# Side-chain edits to a minibinder against Leeuwenhoekiella serine hydroxymethyltransferase

The binder covered two neighboring areas of its target, serine hydroxymethyltransferase from Leeuwenhoekiella. One was a helix face rich in charged and polar side chains. The other was a patch of strands and loops offering hydrophobic residues and exposed backbone. All structures and binding outcomes described here were computed, not measured in a laboratory.

Target sequence: MQKKALIQELRLRLNAKLNQLQETKANLIESRDSDTKSSAGDKYETGVEMIQQELERTQGQIDQVERQKDFLNRISMTPNTIIGEGSLVITDKAKYLIGIPYGELKLETGNVYCISSASPIGELLTGAQKDDVISFREQKFTVTEIH

Starting sequence of the 94-residue helical minibinder: SELEKEYLMAAYFFSLPELELVIFDLAFFIQFEKDPKKRKEYAEILLKLFQEALENFKDKDYIKLIELIEEYVKNPSEKKFKKVKKEFKKVRKR

Modelled complex:
Amino acid sequence: MQKKALIQELRLRLNAKLNQLQETKANLIESRDSDTKSSAGDKYETGVEMIQQELERTQGQIDQVERQKDFLNRISMTPNTIIGEGSLVITDKAKYLIGIPYGELKLETGNVYCISSASPIGELLTGAQKDDVISFREQKFTVTEIH
Amino acid sequence: SELEKEYLMAAYFFSLPELELVIFDLAFFIQFEKDPKKRKEYAEILLKLFQEALENFKDKDYIKLIELIEEYVKNPSEKKFKKVKKEFKKVRKR
């Protein structure tokens, strides 16, 4: 898999996710405004509080997607021999992209796990080199390529 | 369940602050879930997620929260649920 193509696919998926989240936010705002106008006492207060908490949750997800998009714009294509932020890591078990907590990216060419450098697996991989053996939860895997 | 598996993958792939966003999502469902059976099911997923997070990150601030969730899951009550919510807010604000 080419690193550039992977980043472009992620950008497309993040843009789609952001559009969905913005639409959800807009619908929640409209629902909040409708409940406010209905003037049902206990029902009115409970409904508005629930919607406001869901708005906060949705905004947090939007903020996360925006940070992920910003990171993609900063990824270097310069090859590295040491795993760090922006590295595409190929192992005998799985493929990892370090620095963006997107999760599992399912592709026809194989799955890539997009993970934070500060995650449990990300911390084990950061600073490693080709041919290093990584142990996590009694499982072992070997770094075979770094891009 | 598939939901439980998806949340547990976040414990491996996310940093602690990012994982806390996932935890906030689940706590939202628990807070407004009126069915005690479903509320308990969500609390069981939270407990497992916090236990994985404690093991992976060694963050001692989660210990009290885990204890309160354990007590709630064992024998649910509204009094215990309020204690869990109070402690969760303290952990979230740190």
């Amino acid at each position: 898999m080419q690193k550039k193509a992977l980043i472009q696919e992620l950008r497309l998926r993040l843009n789609a996710k952001l559009n969905q989240l913005q639409e959800t936010k807009a619908n929640l705002i409209e629902s909040r405004d409708s409940d406010t106008k209905s003037s049902a006492g206990d029902k009115y207060e409970t409904g508005v509080e629930m919607i406001q908490q869901e708005l906060e949750r949705t905004q947090g997800q939007i903020d996360q997607v925006e940070r992920q998009k910003d990171f993609l714009n900063r990824i270097s294509m310069t090859p590295n021999t040491i795993i760090g932020e922006g590295s595409l890591v190929i192992t005998d078990k799985a493929k990892y992209l370090i620095g963006i907590p997107y999760g599992e990216l399912k592709l026809e060419t194989g799955n890539v796990y997009c993970i934070s450098s500060a995650s449990p697996i990300g911390e084990l991989l950061t600073g490693a080199q080709k041919d290093d053996v990584i142990s996590f939860r009694e499982q072992k895997f070997t770094v075979t390529e770094i891009h | 369940s598939e939901l439980e598996k998806e949340y547990l993958m976040a414990a491996y792939f996310f940093s602690l602050p990012e994982l806390e966003l996932v935890i906030f999502d689940l706590a939202f469902f628990i807070q407004f879930e009126k069915d005690p059976k479903k509320r308990k099911e969500y609390a069981e997923i939270l407990l497992k997620l916090f236990q994985e997070a404690l093991e992976n990150f060694k963050d001692k601030d989660y210990i009290k929260l885990i204890e309160l969730i354990e007590e709630y899951v064992k024998n649910p009550s509204e009094k215990k649920f309020k204690k869990v919510k109070k402690e969760f807010k303290k952990v979230r604000k740190r």

In the starting model, binder Y12 and F13, at the end of helix 1, met the patch around target I115, S119 and F136. Binder helix 2 lay along target M50 to R57, and binder helix 3 reached target P120 and R137.

## 1. I30->V

Model output for I30->V indicated better binding than the starting design. Neither residue at this helix 2 position made steady contact with the target. Elsewhere, binder E78 gained a hydrogen bond to target Q53 and settled against the like-charged target E49, so the benefit may have come from a shift in helix packing. This candidate became the running best.

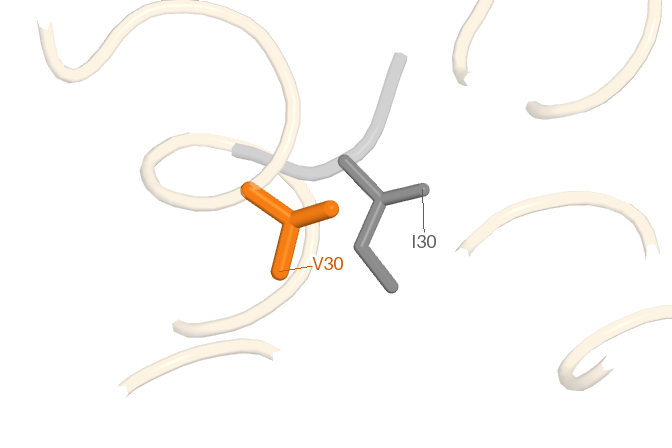
Close-up of I30->V, with the old side chain gray and the new one orange; target residues, blue in close-ups, were too distant to be drawn here. These views use one predicted model apiece and draw its polar contacts as dashes; the text counts only contacts that most of the models share.

## 2. Y12->L

Judged against the running best, the Y12->L candidate's predicted hold on the target was looser. Leucine kept the backbone hydrogen bonds to target S119 and I121 and still touched target F136. It lost tyrosine's packing and hydrogen bond with target R137, suggesting that a shorter, nonpolar side chain could not engage the arginine. The edit was dropped.

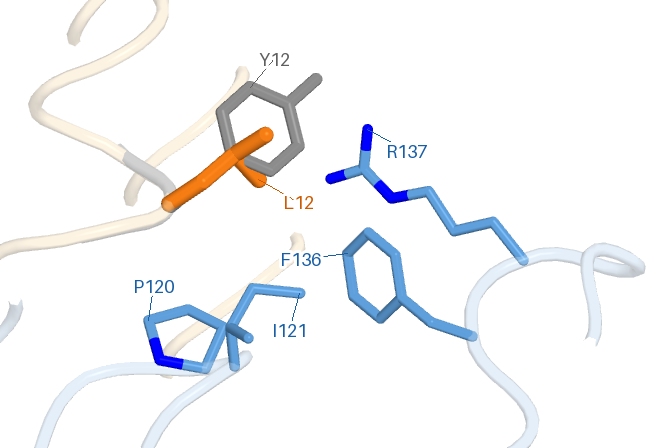
Y12->L beside target P120, I121, F136 and R137.

## 3. F13->A

In predicted binding, the F13->A candidate fell far short of the running best. Phenylalanine had rested against target Y113, I115 and I121, whereas alanine reached only I115. The backbone hydrogen bond to target S116 survived, but binder Y12 lost its own to target I121. A methyl group probably left this hydrophobic patch underfilled, and the edit was discarded.

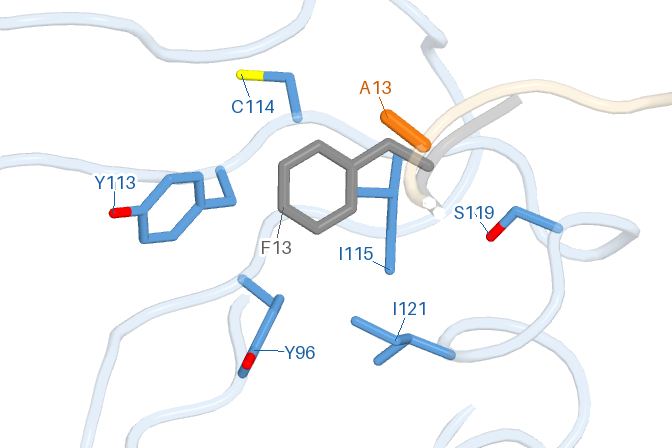
F13->A with nearby target residues, including Y113, I115 and I121.

## 4. M9->K

When M9->K was modeled, the complex was destabilized. In helix 1, methionine's packing against target E104 gave way to a salt bridge, while packing was lost between binder E55 and target R137 and between binder E78 and target Q53. The new charge pair may not have repaid the cost of shedding water. M9 was retained.

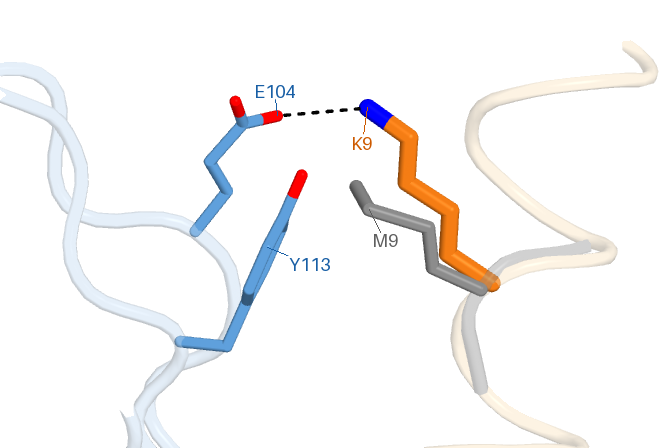
M9->K beside target E104 and Y113.

## 5. F13->A and S15->D

Together, F13->A and S15->D within the binding region were predicted to disfavor binding. Alanine again lost target Y113 and I121. In the loop after helix 1, aspartate kept serine's contact with target A118 and added a hydrogen bond to target S116. Binder E18 gained target Q64 and R67, although helix 3 lost contacts with target R137. The decline was smaller than with F13->A alone, suggesting partial compensation by S15->D, but neither edit was kept.

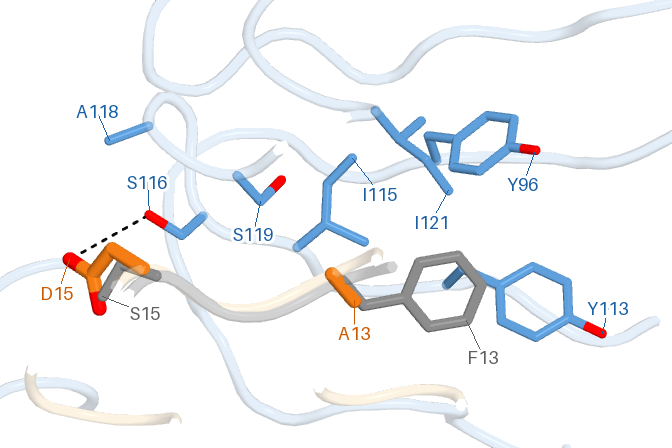
F13->A and S15->D with target residues including Y113, I115, S116 and A118.

## 6. D25->G

Model output for D25->G showed severely impaired binding. The helix 2 aspartate had formed a salt bridge with target R57, which glycine hardly reached, and binder F28 also lost its contact with that arginine. The aspartate probably held the arginine in position, and glycine may also have weakened the helix. The edit was rejected.

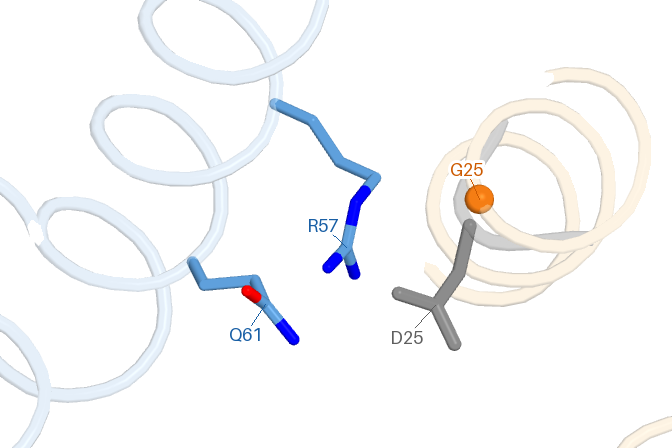
D25->G beside target R57 and Q61.

## 7. F13->I and K85->M

Compared with the running best, the candidate carrying F13->I and K85->M had a firmer predicted hold. Isoleucine gave up target Y113 and I121, kept I115 and S116, and gained contact with target G103 and a backbone hydrogen bond to target S119. Binder F14 now also lay against target Y102 and G103. In helix 5, methionine lost lysine's salt bridge to target E56, which binder F24 now touched.

The smaller hydrophobic residue at position 13 may have let the adjacent loop sit closer, but neither edit was tested alone. Both were carried forward.

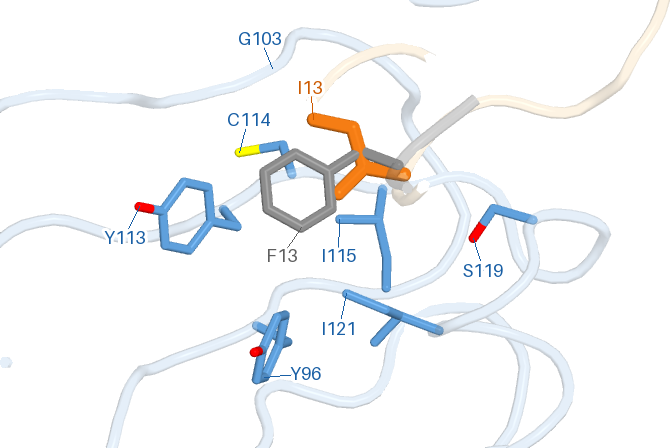
F13->I with target residues including G103, Y113, I115 and S119.

## 8. K37->E

The K37->E candidate's computed binding roughly paralleled that of the running best. Neither side chain at this helix 3 position engaged the target steadily, which probably explained why charge reversal was tolerated. The running best was unchanged.

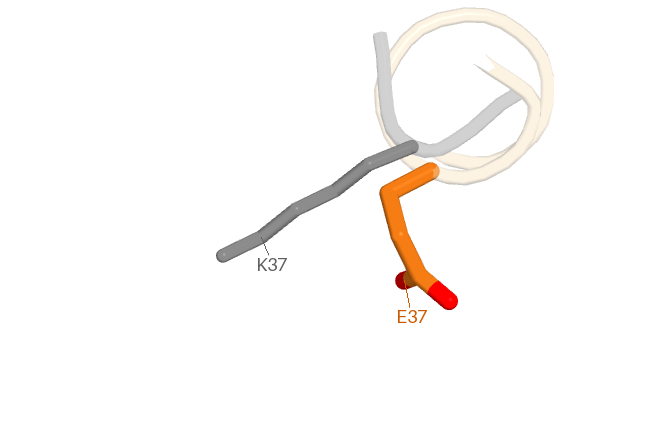
K37->E, with no target residue near enough to be drawn.

## 9. L21->F and F32->K

When L21->F and F32->K were modeled together in helix 2, the complex was essentially unaffected. F21 met target G60 and Q64, as leucine had. K32 stayed against target M50 but exchanged contact with target Q53 for a salt bridge to target E54. Lysine's long chain may have partly replaced the ring, although opposing effects of the edits could not be excluded. Neither was adopted.

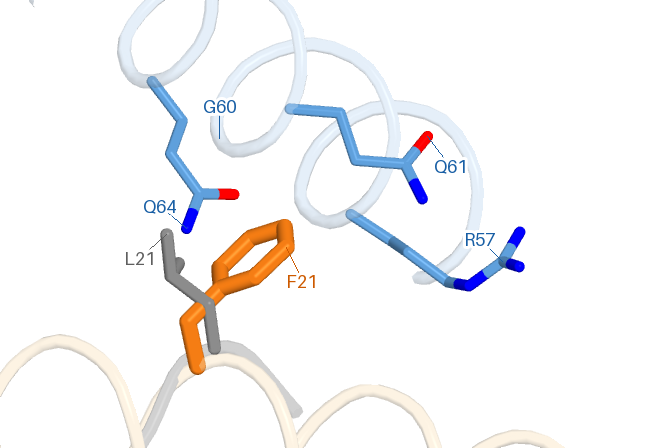
L21->F beside target R57, G60, Q61 and Q64.

## 10. Y12->F

Within the binding region, Y12->F was predicted to disfavor binding strongly. Phenylalanine preserved the backbone hydrogen bonds to target S119 and I121 and the packing against target I121, F136 and R137, so the contacts did not explain the loss. Both replacements at this position lacked tyrosine's hydroxyl, hinting that it mattered, although its earlier hydrogen bond to target R137 was absent from the running best. Y12 stayed.

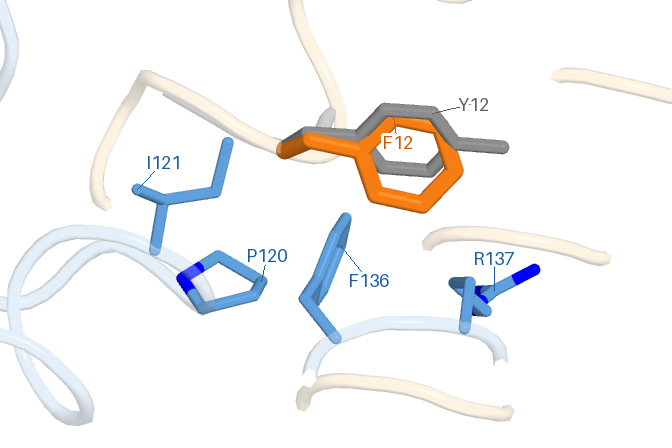
Y12->F beside target P120, I121, F136 and R137.

## 11. A11->V

Model output for A11->V pointed to greatly impaired binding. Both residues only grazed target P120 from helix 1. However, binder I13 lost its backbone hydrogen bond to target S119, and binder F14 lost target Y102. The bulkier, branched valine, which suits helices less well, may have distorted the end of helix 1. The edit was set aside.

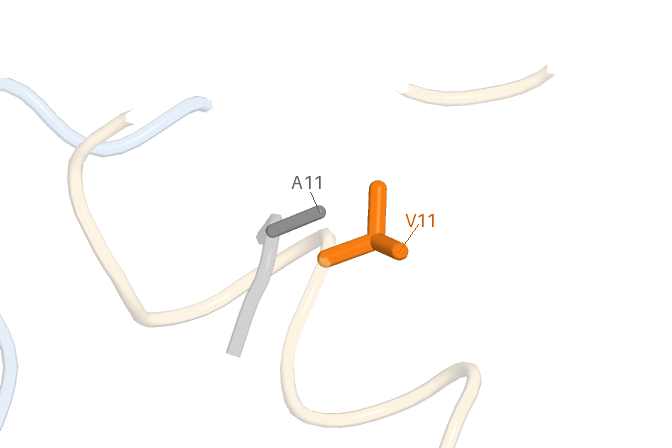
A11->V, with no target residue close enough to be shown.

## 12. E55->A

Relative to the running best, the E55->A candidate's modeled hold was looser. The helix 3 glutamate had made only marginal contact with target R137, and alanine made no steady contact. Longer-range attraction to the arginine may have been lost. New polar contacts from binder Q31 and K89 to target E49 did not offset the decline, and E55 was kept.

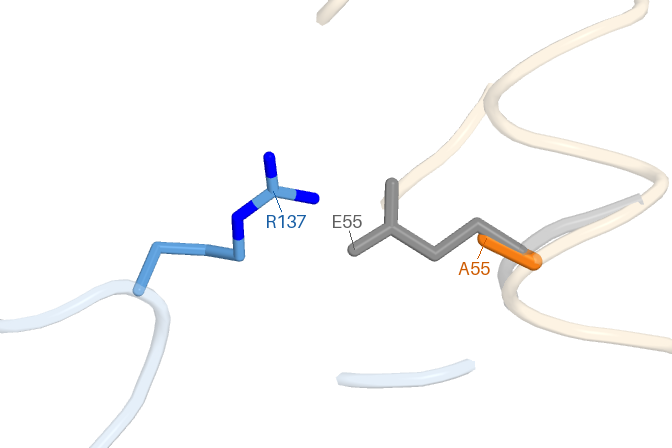
E55->A beside target R137.

## 13. I13->M and M85->Y

With I13->M and M85->Y, predicted binding approximately matched the running best. Methionine kept isoleucine's contacts and added target Y113, while tyrosine reached target Q53. Binder K89 and R92 formed salt bridges with target E56, but binder M9 lost target Y113 and binder F14 lost target Y102. Gains and losses appeared to balance, and neither edit was carried forward.

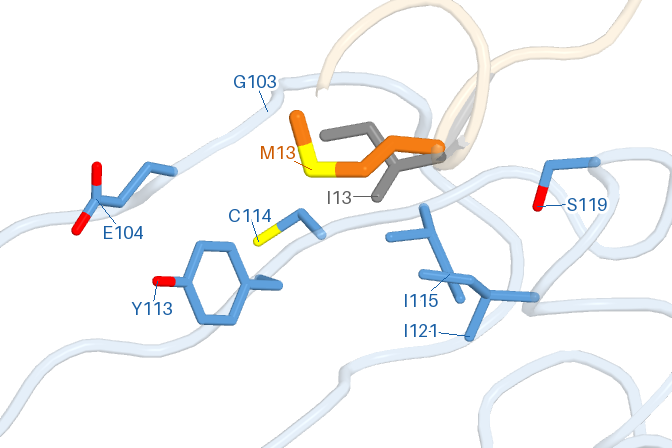
I13->M with target residues including G103, Y113 and I115.

## 14. E18->F and F24->H

When E18->F and F24->H were modeled, the complex was greatly destabilized. In helix 2, E18 had rested against target P101, and F24 against target E56 and R57. The edited binder could not be placed reliably on the target, so no new contacts could be interpreted and neither edit could be singled out. Both were dropped.

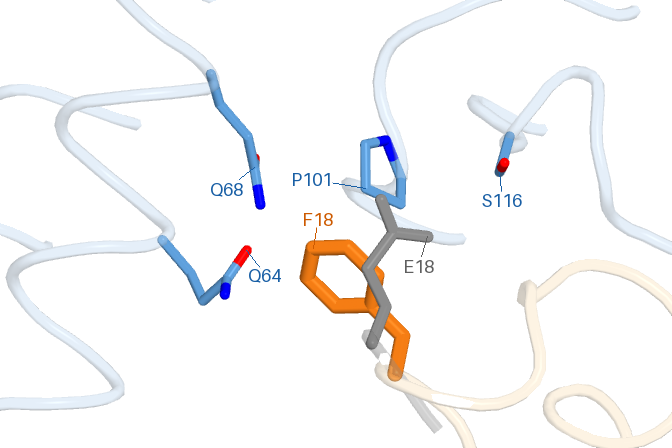
E18->F with target Q64, Q68, P101 and S116.

## 15. F81->I

F81->I, in helix 5 of the binder, was predicted to favor binding. Neither residue touched the target steadily, so the contacts offered no explanation, although altered packing within the binder was a possibility. The edit was kept.

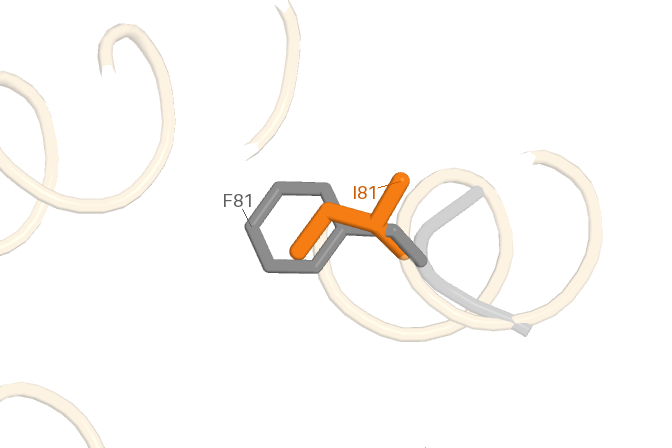
F81->I, with no target residue near enough to appear.

## The best design and what the target favored

Candidate 15 was the best overall. It carried F13->I, I30->V, F81->I and K85->M, and its predicted binding was far better than that of the starting design, with a confidently modeled interface.

Final sequence: SELEKEYLMAAYIFSLPELELVIFDLAFFVQFEKDPKKRKEYAEILLKLFQEALENFKDKDYIKLIELIEEYVKNPSEKKIKKVMKEFKKVRKR

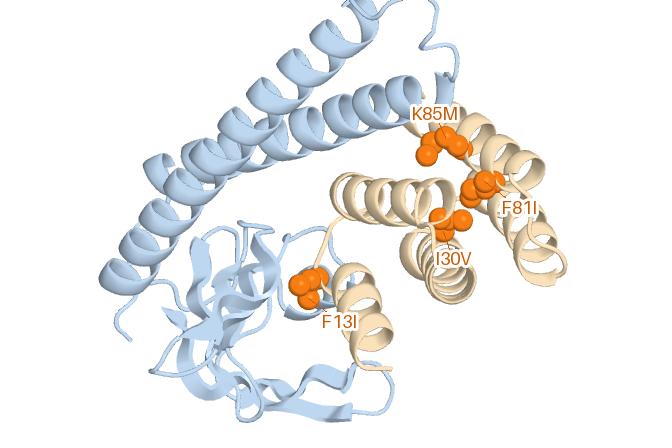
The final complex, with the target pale blue, the binder pale orange and side chains that differ from the start as orange spheres.

On the strand and loop patch, the predictions favored tyrosine at binder position 12, against target F136 and R137, and a substantial hydrophobic residue at position 13, against target I115. Both positions also made backbone hydrogen bonds. Phenylalanine, isoleucine and methionine were all accommodated at position 13, whereas alanine was not. Nearby, the models preferred alanine to valine at binder position 11 and methionine to lysine at position 9.

Near the target's arginines, the predictions favored acidic side chains: binder D25 for target R57, and binder E55 for target R137, alongside the unedited salt bridge from binder E52. Binder L21, F24, F28 and F32 supplied hydrophobic packing along the target helix. Away from direct contact, smaller hydrophobic residues were preferred at binder positions 30 and 81.

The predictions argued against removing the hydroxyl of binder Y12, enlarging A11, stripping the acids from positions 25 and 55, or combining E18->F with F24->H. They also gave no support for trading packing for a new salt bridge at position 9 or 32.